Biochemist: The target is a stress-response A/B barrel domain-containing protein: MFRHVVMFTWTEAATEDQKTEVATRLRELPAVIGELRDYVVGADAGINEGNYDFAVVADFDSPEDYLVYRDHPTHRAVIAEFIAPIVASRAAVQYAF

The starting binder is a nanobody, numbered sequentially along its chain: DVQLVESGGGLVQPGGSLRLSCAASGFTFSDSIMGWFRQAPGKEREFIGGINSGSGSTYYAVSVKGRFTISRDNSKNTLYLQMNSLRPEDTAVYYCAAEDKDSDDFANFFGYWGQGTLVTVSS

In silico complex, binder last:
Amino acid sequence: MFRHVVMFTWTEAATEDQKTEVATRLRELPAVIGELRDYVVGADAGINEGNYDFAVVADFDSPEDYLVYRDHPTHRAVIAEFIAPIVASRAAVQYAF
Amino acid sequence: DVQLVESGGGLVQPGGSLRLSCAASGFTFSDSIMGWFRQAPGKEREFIGGINSGSGSTYYAVSVKGRFTISRDNSKNTLYLQMNSLRPEDTAVYYCAAEDKDSDDFANFFGYWGQGTLVTVSS
Repeated sequence: MFRHVVMFTWTEAATEDQKTEVATRLRELPAVIGELRDYVVGADAGINEGNYDFAVVADFDSPEDYLVYRDHPTHRAVIAEFIAPIVASRAAVQYAF
Repeated sequence: DVQLVESGGGLVQPGGSLRLSCAASGFTFSDSIMGWFRQAPGKEREFIGGINSGSGSTYYAVSVKGRFTISRDNSKNTLYLQMNSLRPEDTAVYYCAAEDKDSDDFANFFGYWGQGTLVTVSS
């Protein structure tokens, strides 16, 4: 199994509607990207200062299946239209398990 | 080598119009998602809009929606930005950007950038 974890912070200008739409559009991806074995996204709960704002956890059978997801036209269109306009910073880690 | 070269910037009066061009080379332009950004003096770079690959759909930041139009001509490897109803707050350096299809870091989705072209909106 291969896990991709990514977190974002949003710009100050990002609206709640924009943030909500990111989650909505990402959650549609498993229906069109069969390589996603498990796919969970969510906003930070706001309990601790210093946390990132949003996280994606995506599971695949292999690193090669992750690359299909990474390069998938539907995934890249979601990034370009909904995430890139409001993202400020990113951190990620990937590991086998 | 990927190259993006913006042109068409200049001085324009409030309420005026201007069309920017971005000439692209070194990659398969028609397969790439393209974007426009701007940076006003003393401010962070702002995403203003993009266009999906092919003859793809466009999307815009709220600050420019309804005034700016993005288009592409895949036969000329050229991205366009039509700016109408210009305001003094549109004064900025405008940048063309292209997706980096080989990046495994999707937070840096736009990995290739032009040099920028200056737009000044002033009486």

Structural biologist: Every structure here is modelled, and every verdict on binding is a prediction drawn from those models rather than a measurement.

Biochemist: The first round is A107V in the binder's CDR3, where alanine only grazes target R90. Does predicted binding rise?

Structural biologist: Yes, it rises, and this variant becomes the incumbent, the best design so far. The valine rests against target V87 and S89. Its branched, nonpolar side chain probably covers surface that alanine is too short to reach.

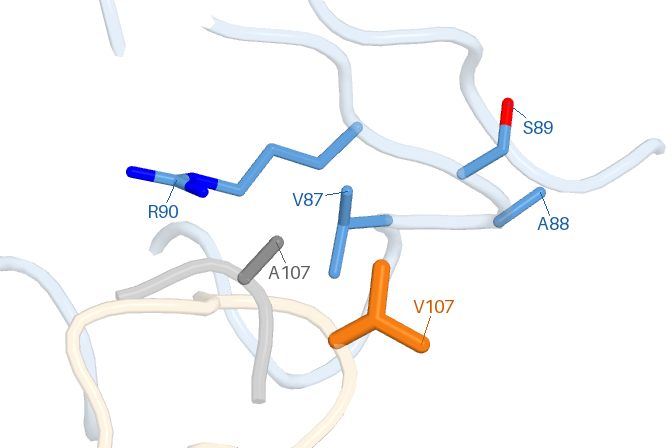
A107V beside target V87, A88, S89 and R90, with the old side chain in gray, the new one in orange and target residues in blue. Throughout, dashed lines are the polar contacts of just the one model drawn; a bond that most other predictions lack is treated as absent in the text.

Biochemist: F109, also in CDR3, lies against target R76, I79 and A80. F109E: keep or toss?

Structural biologist: Toss; predicted binding worsens sharply. The model cannot place the binder with confidence, so there are no new contacts to read. A likely cause is that a charged carboxylate replaces a ring covering a largely nonpolar patch of helix.

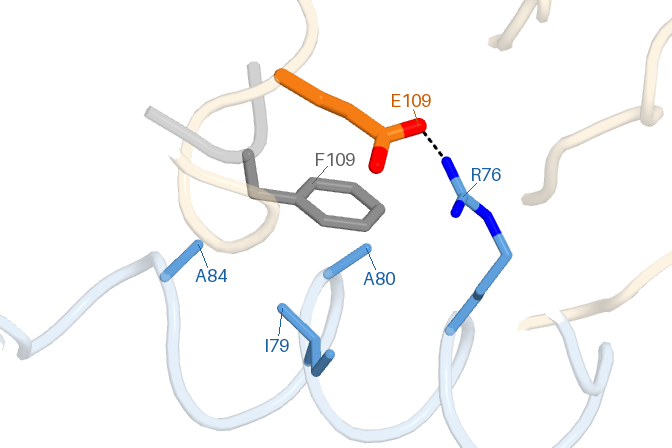
F109E with target R76, I79, A80 and A84.

Biochemist: In CDR2, Y59 leans on A80 and E81 of the target helix. Would Y59R tighten or loosen the grip?

Structural biologist: Loosen it greatly, by prediction, so tyrosine stays. No reliable bound arrangement emerges. Arginine might look like a partner for target E81, but a flexible, charged chain seems a poor substitute for a flat aromatic face here.

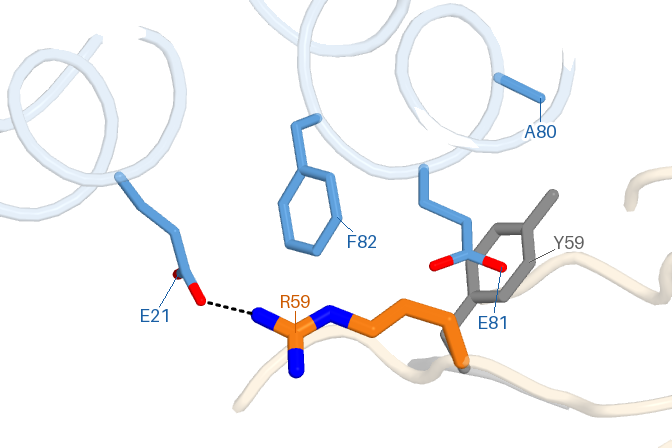
Y59R with target E21, A80, E81 and F82.

Biochemist: D105 in CDR3 makes only glancing contact with target R90. Should D105W be considered a gain-of-binding variant?

Structural biologist: No, it is predicted to lose binding and is dropped. The binder's placement becomes uncertain. Perhaps the loop cannot accommodate so large a ring; a residue with little contact need not have free space around it.

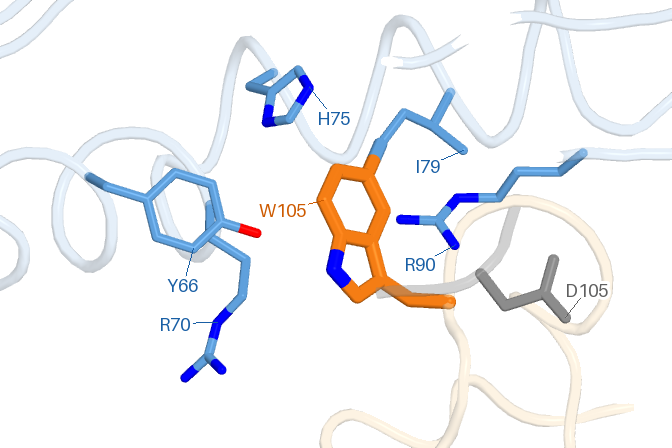
D105W with target Y66, R70, H75, I79 and R90.

Biochemist: F106 in CDR3 touches target F8, I79 and I83. Would the binder bind better or worse after F106V?

Structural biologist: Better, in the model, and the mutation is carried forward. Valine keeps those partners and adds target V87, while binder D104 gains a salt bridge to target R90. The smaller side chain may fit more snugly in this hydrophobic patch between strand and helix, letting the neighbouring loop settle.

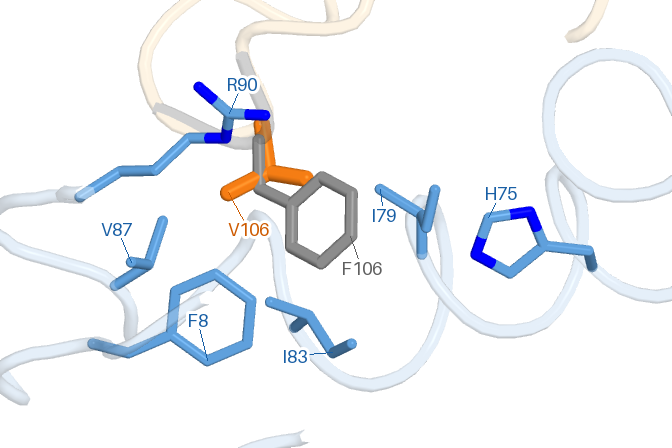
F106V with target F8, I79, I83, V87 and R90.

Biochemist: D100 in CDR3 has a backbone hydrogen bond with target R76. Tell me whether D100N leaves binding better or worse than the incumbent's.

Structural biologist: Better, as computed, so N100 joins the incumbent. The same backbone bond persists, and the contacts don't explain the gain. Asparagine keeps the shape but removes the charge, which might ease repulsion within this acidic loop.

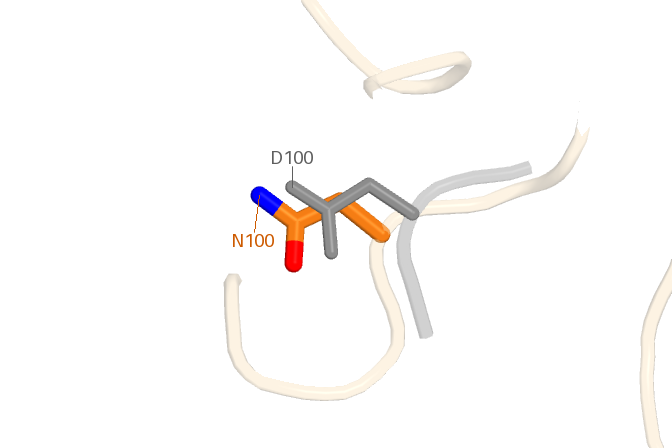
D100N, with no target residue near enough to be drawn.

Biochemist: D104 in CDR3 hydrogen-bonds to target Y66 and lies against target R70 and R90, holding R90 through a salt bridge and a backbone hydrogen bond. Does binding rise after D104E?

Structural biologist: No, predicted binding falls steeply, and aspartate stays. Glutamate keeps the backbone bond, but its salt bridge moves to target R70 and the bond to Y66 disappears. Binder D105 now rests on target R90. Since the charge is unchanged, the extra methylene probably carries the carboxylate past its best position.

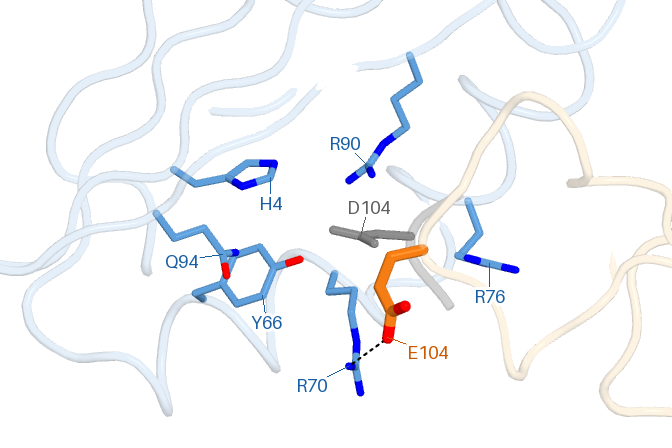
D104E with target H4, Y66, R70 and R90.

Biochemist: Binder V106 nestles among target F8, I79, I83 and V87, while binder F109 covers target R76, I79 and A80. V106L/F109R: keep or toss?

Structural biologist: Toss; binding is expected to be far worse, and the model finds no dependable complex. Leucine may crowd its site, and arginine brings positive charge near target R76 while removing the aromatic ring. This round cannot divide the blame between them.

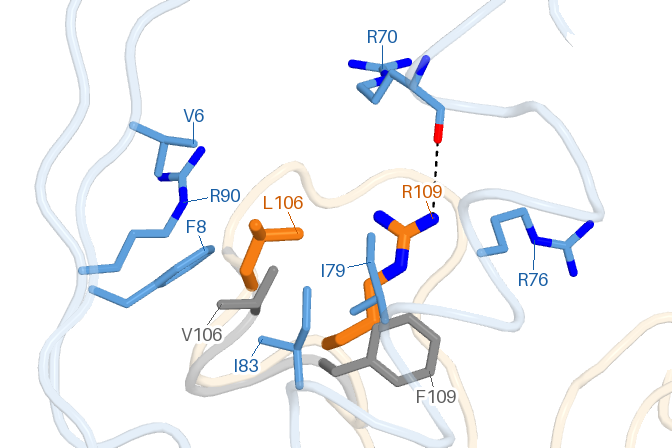
V106L/F109R with target F8, R76, I79, I83 and R90.

Biochemist: V106F/G111A changes that same valine in the hydrophobic patch, along with a CDR3 glycine that has no lasting contact with the target. Would it tighten or loosen the grip?

Structural biologist: Loosen it, the prediction says, so neither mutation is kept. Phenylalanine touches target F8, I79 and I83 but misses V87, although binder F109 picks up target A84. Binder A111 also makes no consistent contact. A poorer fit at 106 is plausible, but the pair alone doesn't establish it.

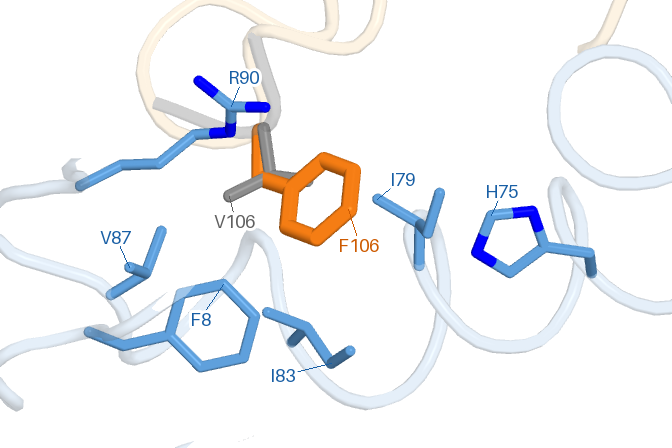
V106F with target F8, I79, I83, V87 and R90.

Biochemist: E99 in CDR3 forms a salt bridge with target R76. Does E99G count as a gain-of-binding variant?

Structural biologist: No, it loses a great deal of predicted binding, and glutamate stays. Glycine hardly reaches target R76. Binder K101 gains a backbone hydrogen bond with that arginine, and binder S103 touches target R70 and bonds to its backbone. These apparently cannot replace the charge pair, and glycine may also make the loop too flexible.

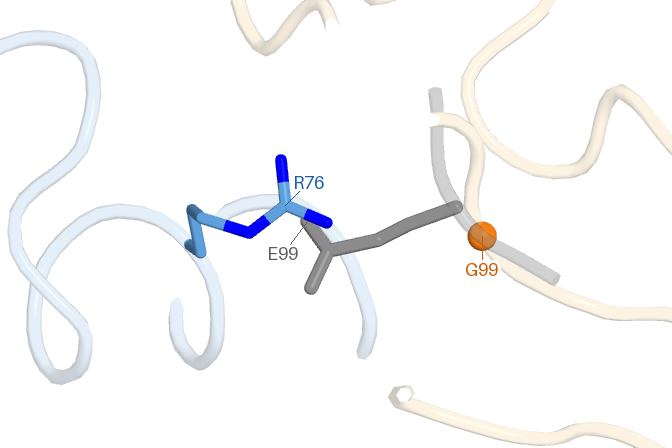
E99G with target R76.

Biochemist: Now V106F comes alone, replacing the valine that meets target F8, I79, I83 and V87. Would the binder bind better or worse?

Structural biologist: Much worse, according to the model, so valine remains. The ring keeps target F8, I79 and I83 but trades V87 for R90, supporting the idea that it fits this patch poorly. The predicted loss is milder with G111A present, so that alanine may cushion it, though it has no steady target contact of its own.

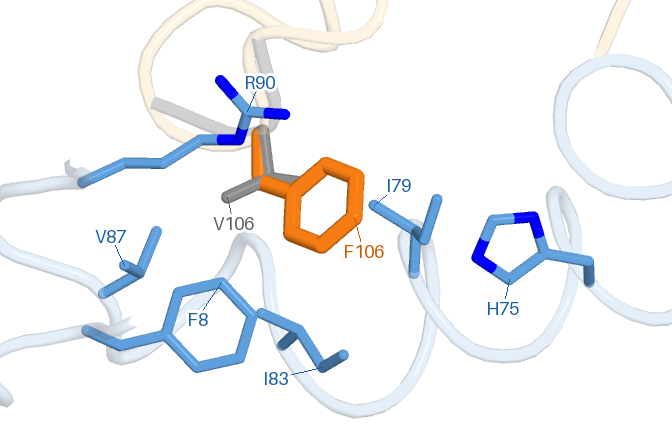
V106F with target F8, H75, I79, I83, V87 and R90.

Biochemist: Binder D105 still only brushes target R90. Tell me whether D105F leaves binding better or worse than the incumbent's.

Structural biologist: Far worse, by prediction, and it is discarded. As with tryptophan, there is no trustworthy placement of the binder. Together the two results suggest that this part of CDR3 tolerates bulky aromatics poorly, or benefits from aspartate's charge near the target's arginines.

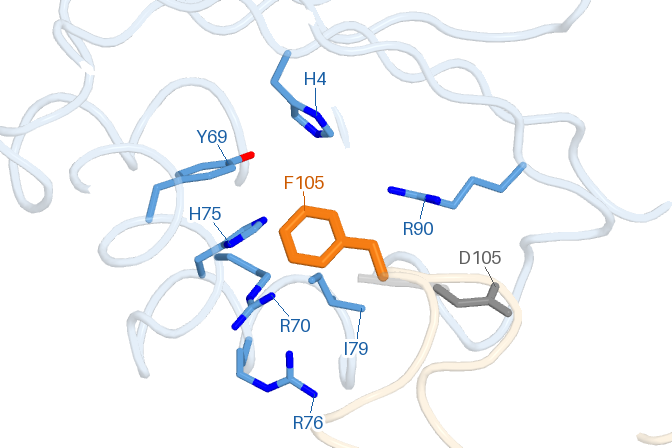
D105F with target Y69, R70, H75, R76, I79 and R90.

Biochemist: Binder Y59 sits against target A80 and E81, and S103 in CDR3 has a backbone hydrogen bond with target R76. Does binding rise after Y59W/S103T?

Structural biologist: Yes, modelled binding rises, and both mutations enter the incumbent. Each new residue keeps its predecessor's contacts, and binder N52 gains a hydrogen bond to target E81. Tryptophan may cover the helix more fully, and threonine may stiffen the loop, but neither can be credited separately.

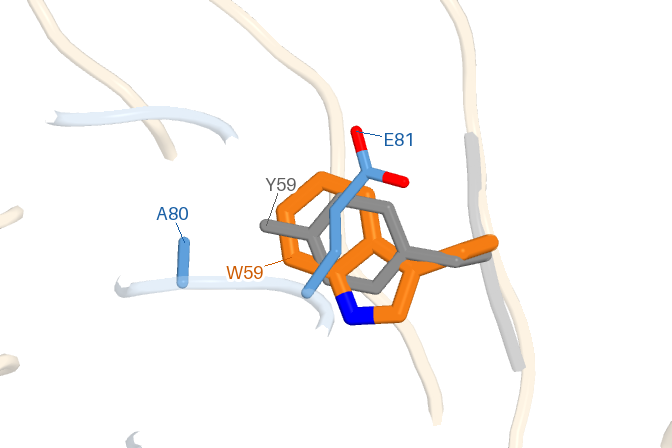
Y59W with target A80 and E81.

Biochemist: Binder V106 is still in contact with target F8, I79, I83 and V87. V106L by itself: keep or toss?

Structural biologist: Toss; computed binding worsens greatly. Leucine loses target V87. The hydrogen bond from binder N52 to target E81 also goes, as does the backbone bond between binder D102 and target R70. Both leucine and phenylalanine are larger than valine, so extra bulk here probably shifts how the binder sits.

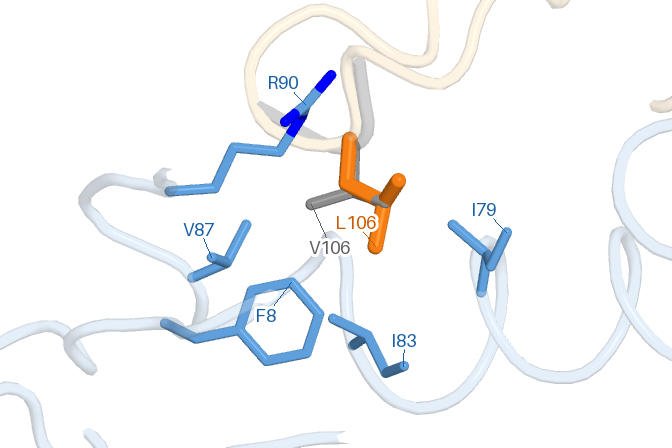
V106L with target F8, I79, I83, V87 and R90.

Biochemist: Binder D104 retains its hydrogen bond to target Y66, its contact with R70, and its salt bridge and backbone bond to R90. Would D104Q tighten or loosen the grip?

Structural biologist: Loosen it, in the prediction, so the incumbent stands. Glutamine still bonds to target Y66 and touches both arginines, but loses the salt bridge and backbone bond. Binder V106 now meets target R90, while hydrogen bonds from binder N52, N100 and D102 to target E81, R76 and R70, respectively, disappear. Taken with D104E, this suggests that the site prefers a short side chain, probably an acidic one.

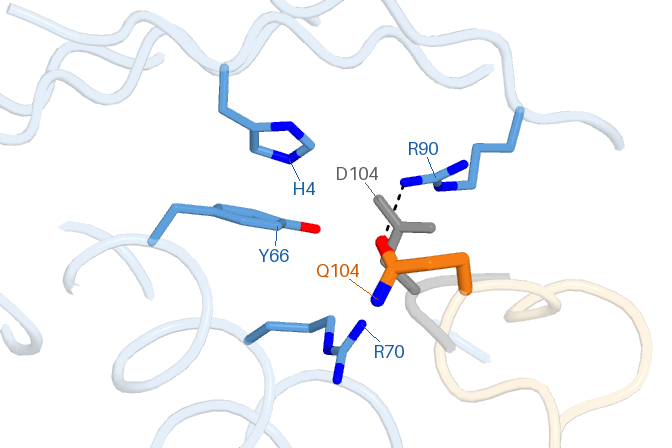
D104Q with target H4, Y66, R70 and R90.

Biochemist: N52 in CDR2 touches target A77 and hydrogen-bonds to E81, while binder T103 has its backbone bond with target R76. Should N52Y/T103E be considered a gain-of-binding variant?

Structural biologist: No, it shows a large predicted loss and is set aside. Tyrosine keeps the target A77 contact and E81 bond, but binder E103 only skims target R76. Binder I33 loses target R76, and binder D102 loses its backbone bond and salt bridge to target R70. The binder's framework E44 now reaches target T11 and bonds to the backbone of E12, close to that residue's like charge. The binder may have tilted, though either mutation could be responsible.

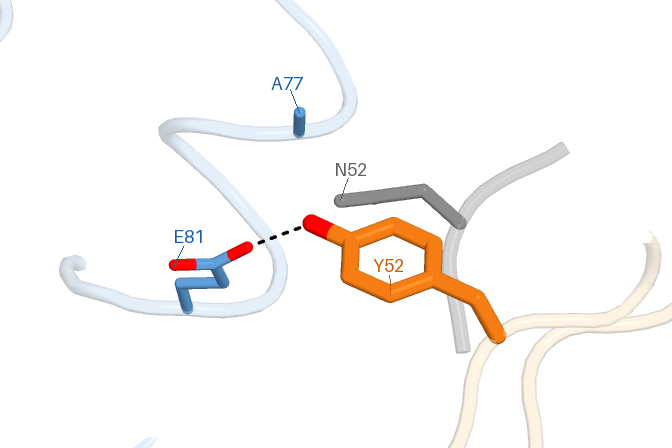
N52Y with target A77 and E81.

Biochemist: D102 in CDR3 has a backbone bond and salt bridge with target R70, but sits near the negative target D71. Binder D105 just grazes target R90. Would binding be better or worse after D102N/D105S?

Structural biologist: Worse, as modelled, so both aspartates stay. Binder N102 has only faint contact with target R70 and D71, as does binder S105 with target R76 and R90. Losing the hold on R70 may outweigh any relief from repulsion, but the serine's share is unresolved.

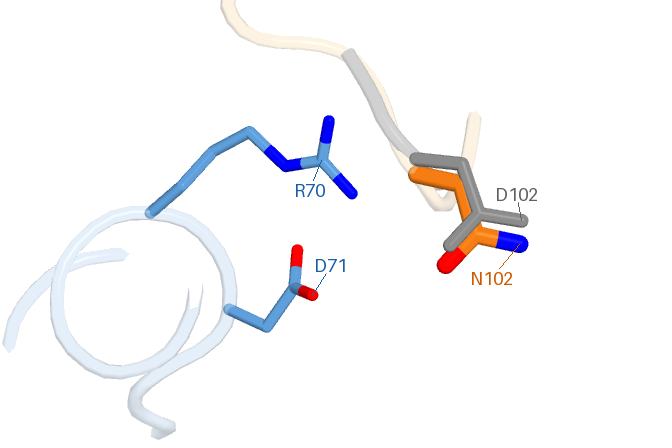
D102N with target R70 and D71.

Biochemist: Which design comes out best overall?

Structural biologist: The one carrying Y59W/D100N/S103T/F106V/A107V. Its predicted binding is far better than the starting design's, and its interface is modelled with confidence. Its sequence is: DVQLVESGGGLVQPGGSLRLSCAASGFTFSDSIMGWFRQAPGKEREFIGGINSGSGSTWYAVSVKGRFTISRDNSKNTLYLQMNSLRPEDTAVYYCAAENKDTDDVVNFFGYWGQGTLVTVSS

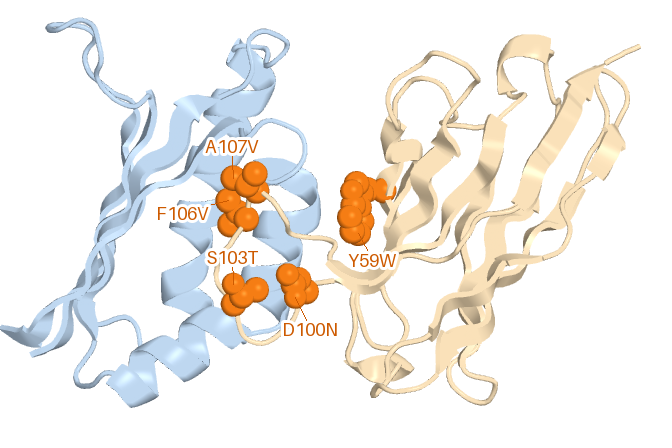
The whole final complex, with the target in pale blue, the binder in pale orange and side chains that differ from the start as orange spheres.

Biochemist: What does this target want from a binder?

Structural biologist: The predictions favor a CDR3 with closely fitted nonpolar side chains: valine at 106 against target F8, I79, I83 and V87, valine at 107 against target V87 and S89, and phenylalanine at 109 across target R76, I79 and A80. Along that same helix, they favor an aromatic at binder 59 over target A80 and E81, accompanied by I33 from CDR1 and N52 from CDR2.

Around this core, they favor acids matched to the target's arginines: binder E99 with R76, D104 with R90, and probably D102 with R70. More negative charge is not always preferred, since neutral asparagine does better than aspartate at binder 100, which, like binder T103, meets target R76 through a backbone hydrogen bond.

The predictions argue against leucine or phenylalanine at binder 106, a longer side chain at 104, large aromatics at 105, glycine in place of the acid at 99, and charged replacements for the rings at 59 and 109.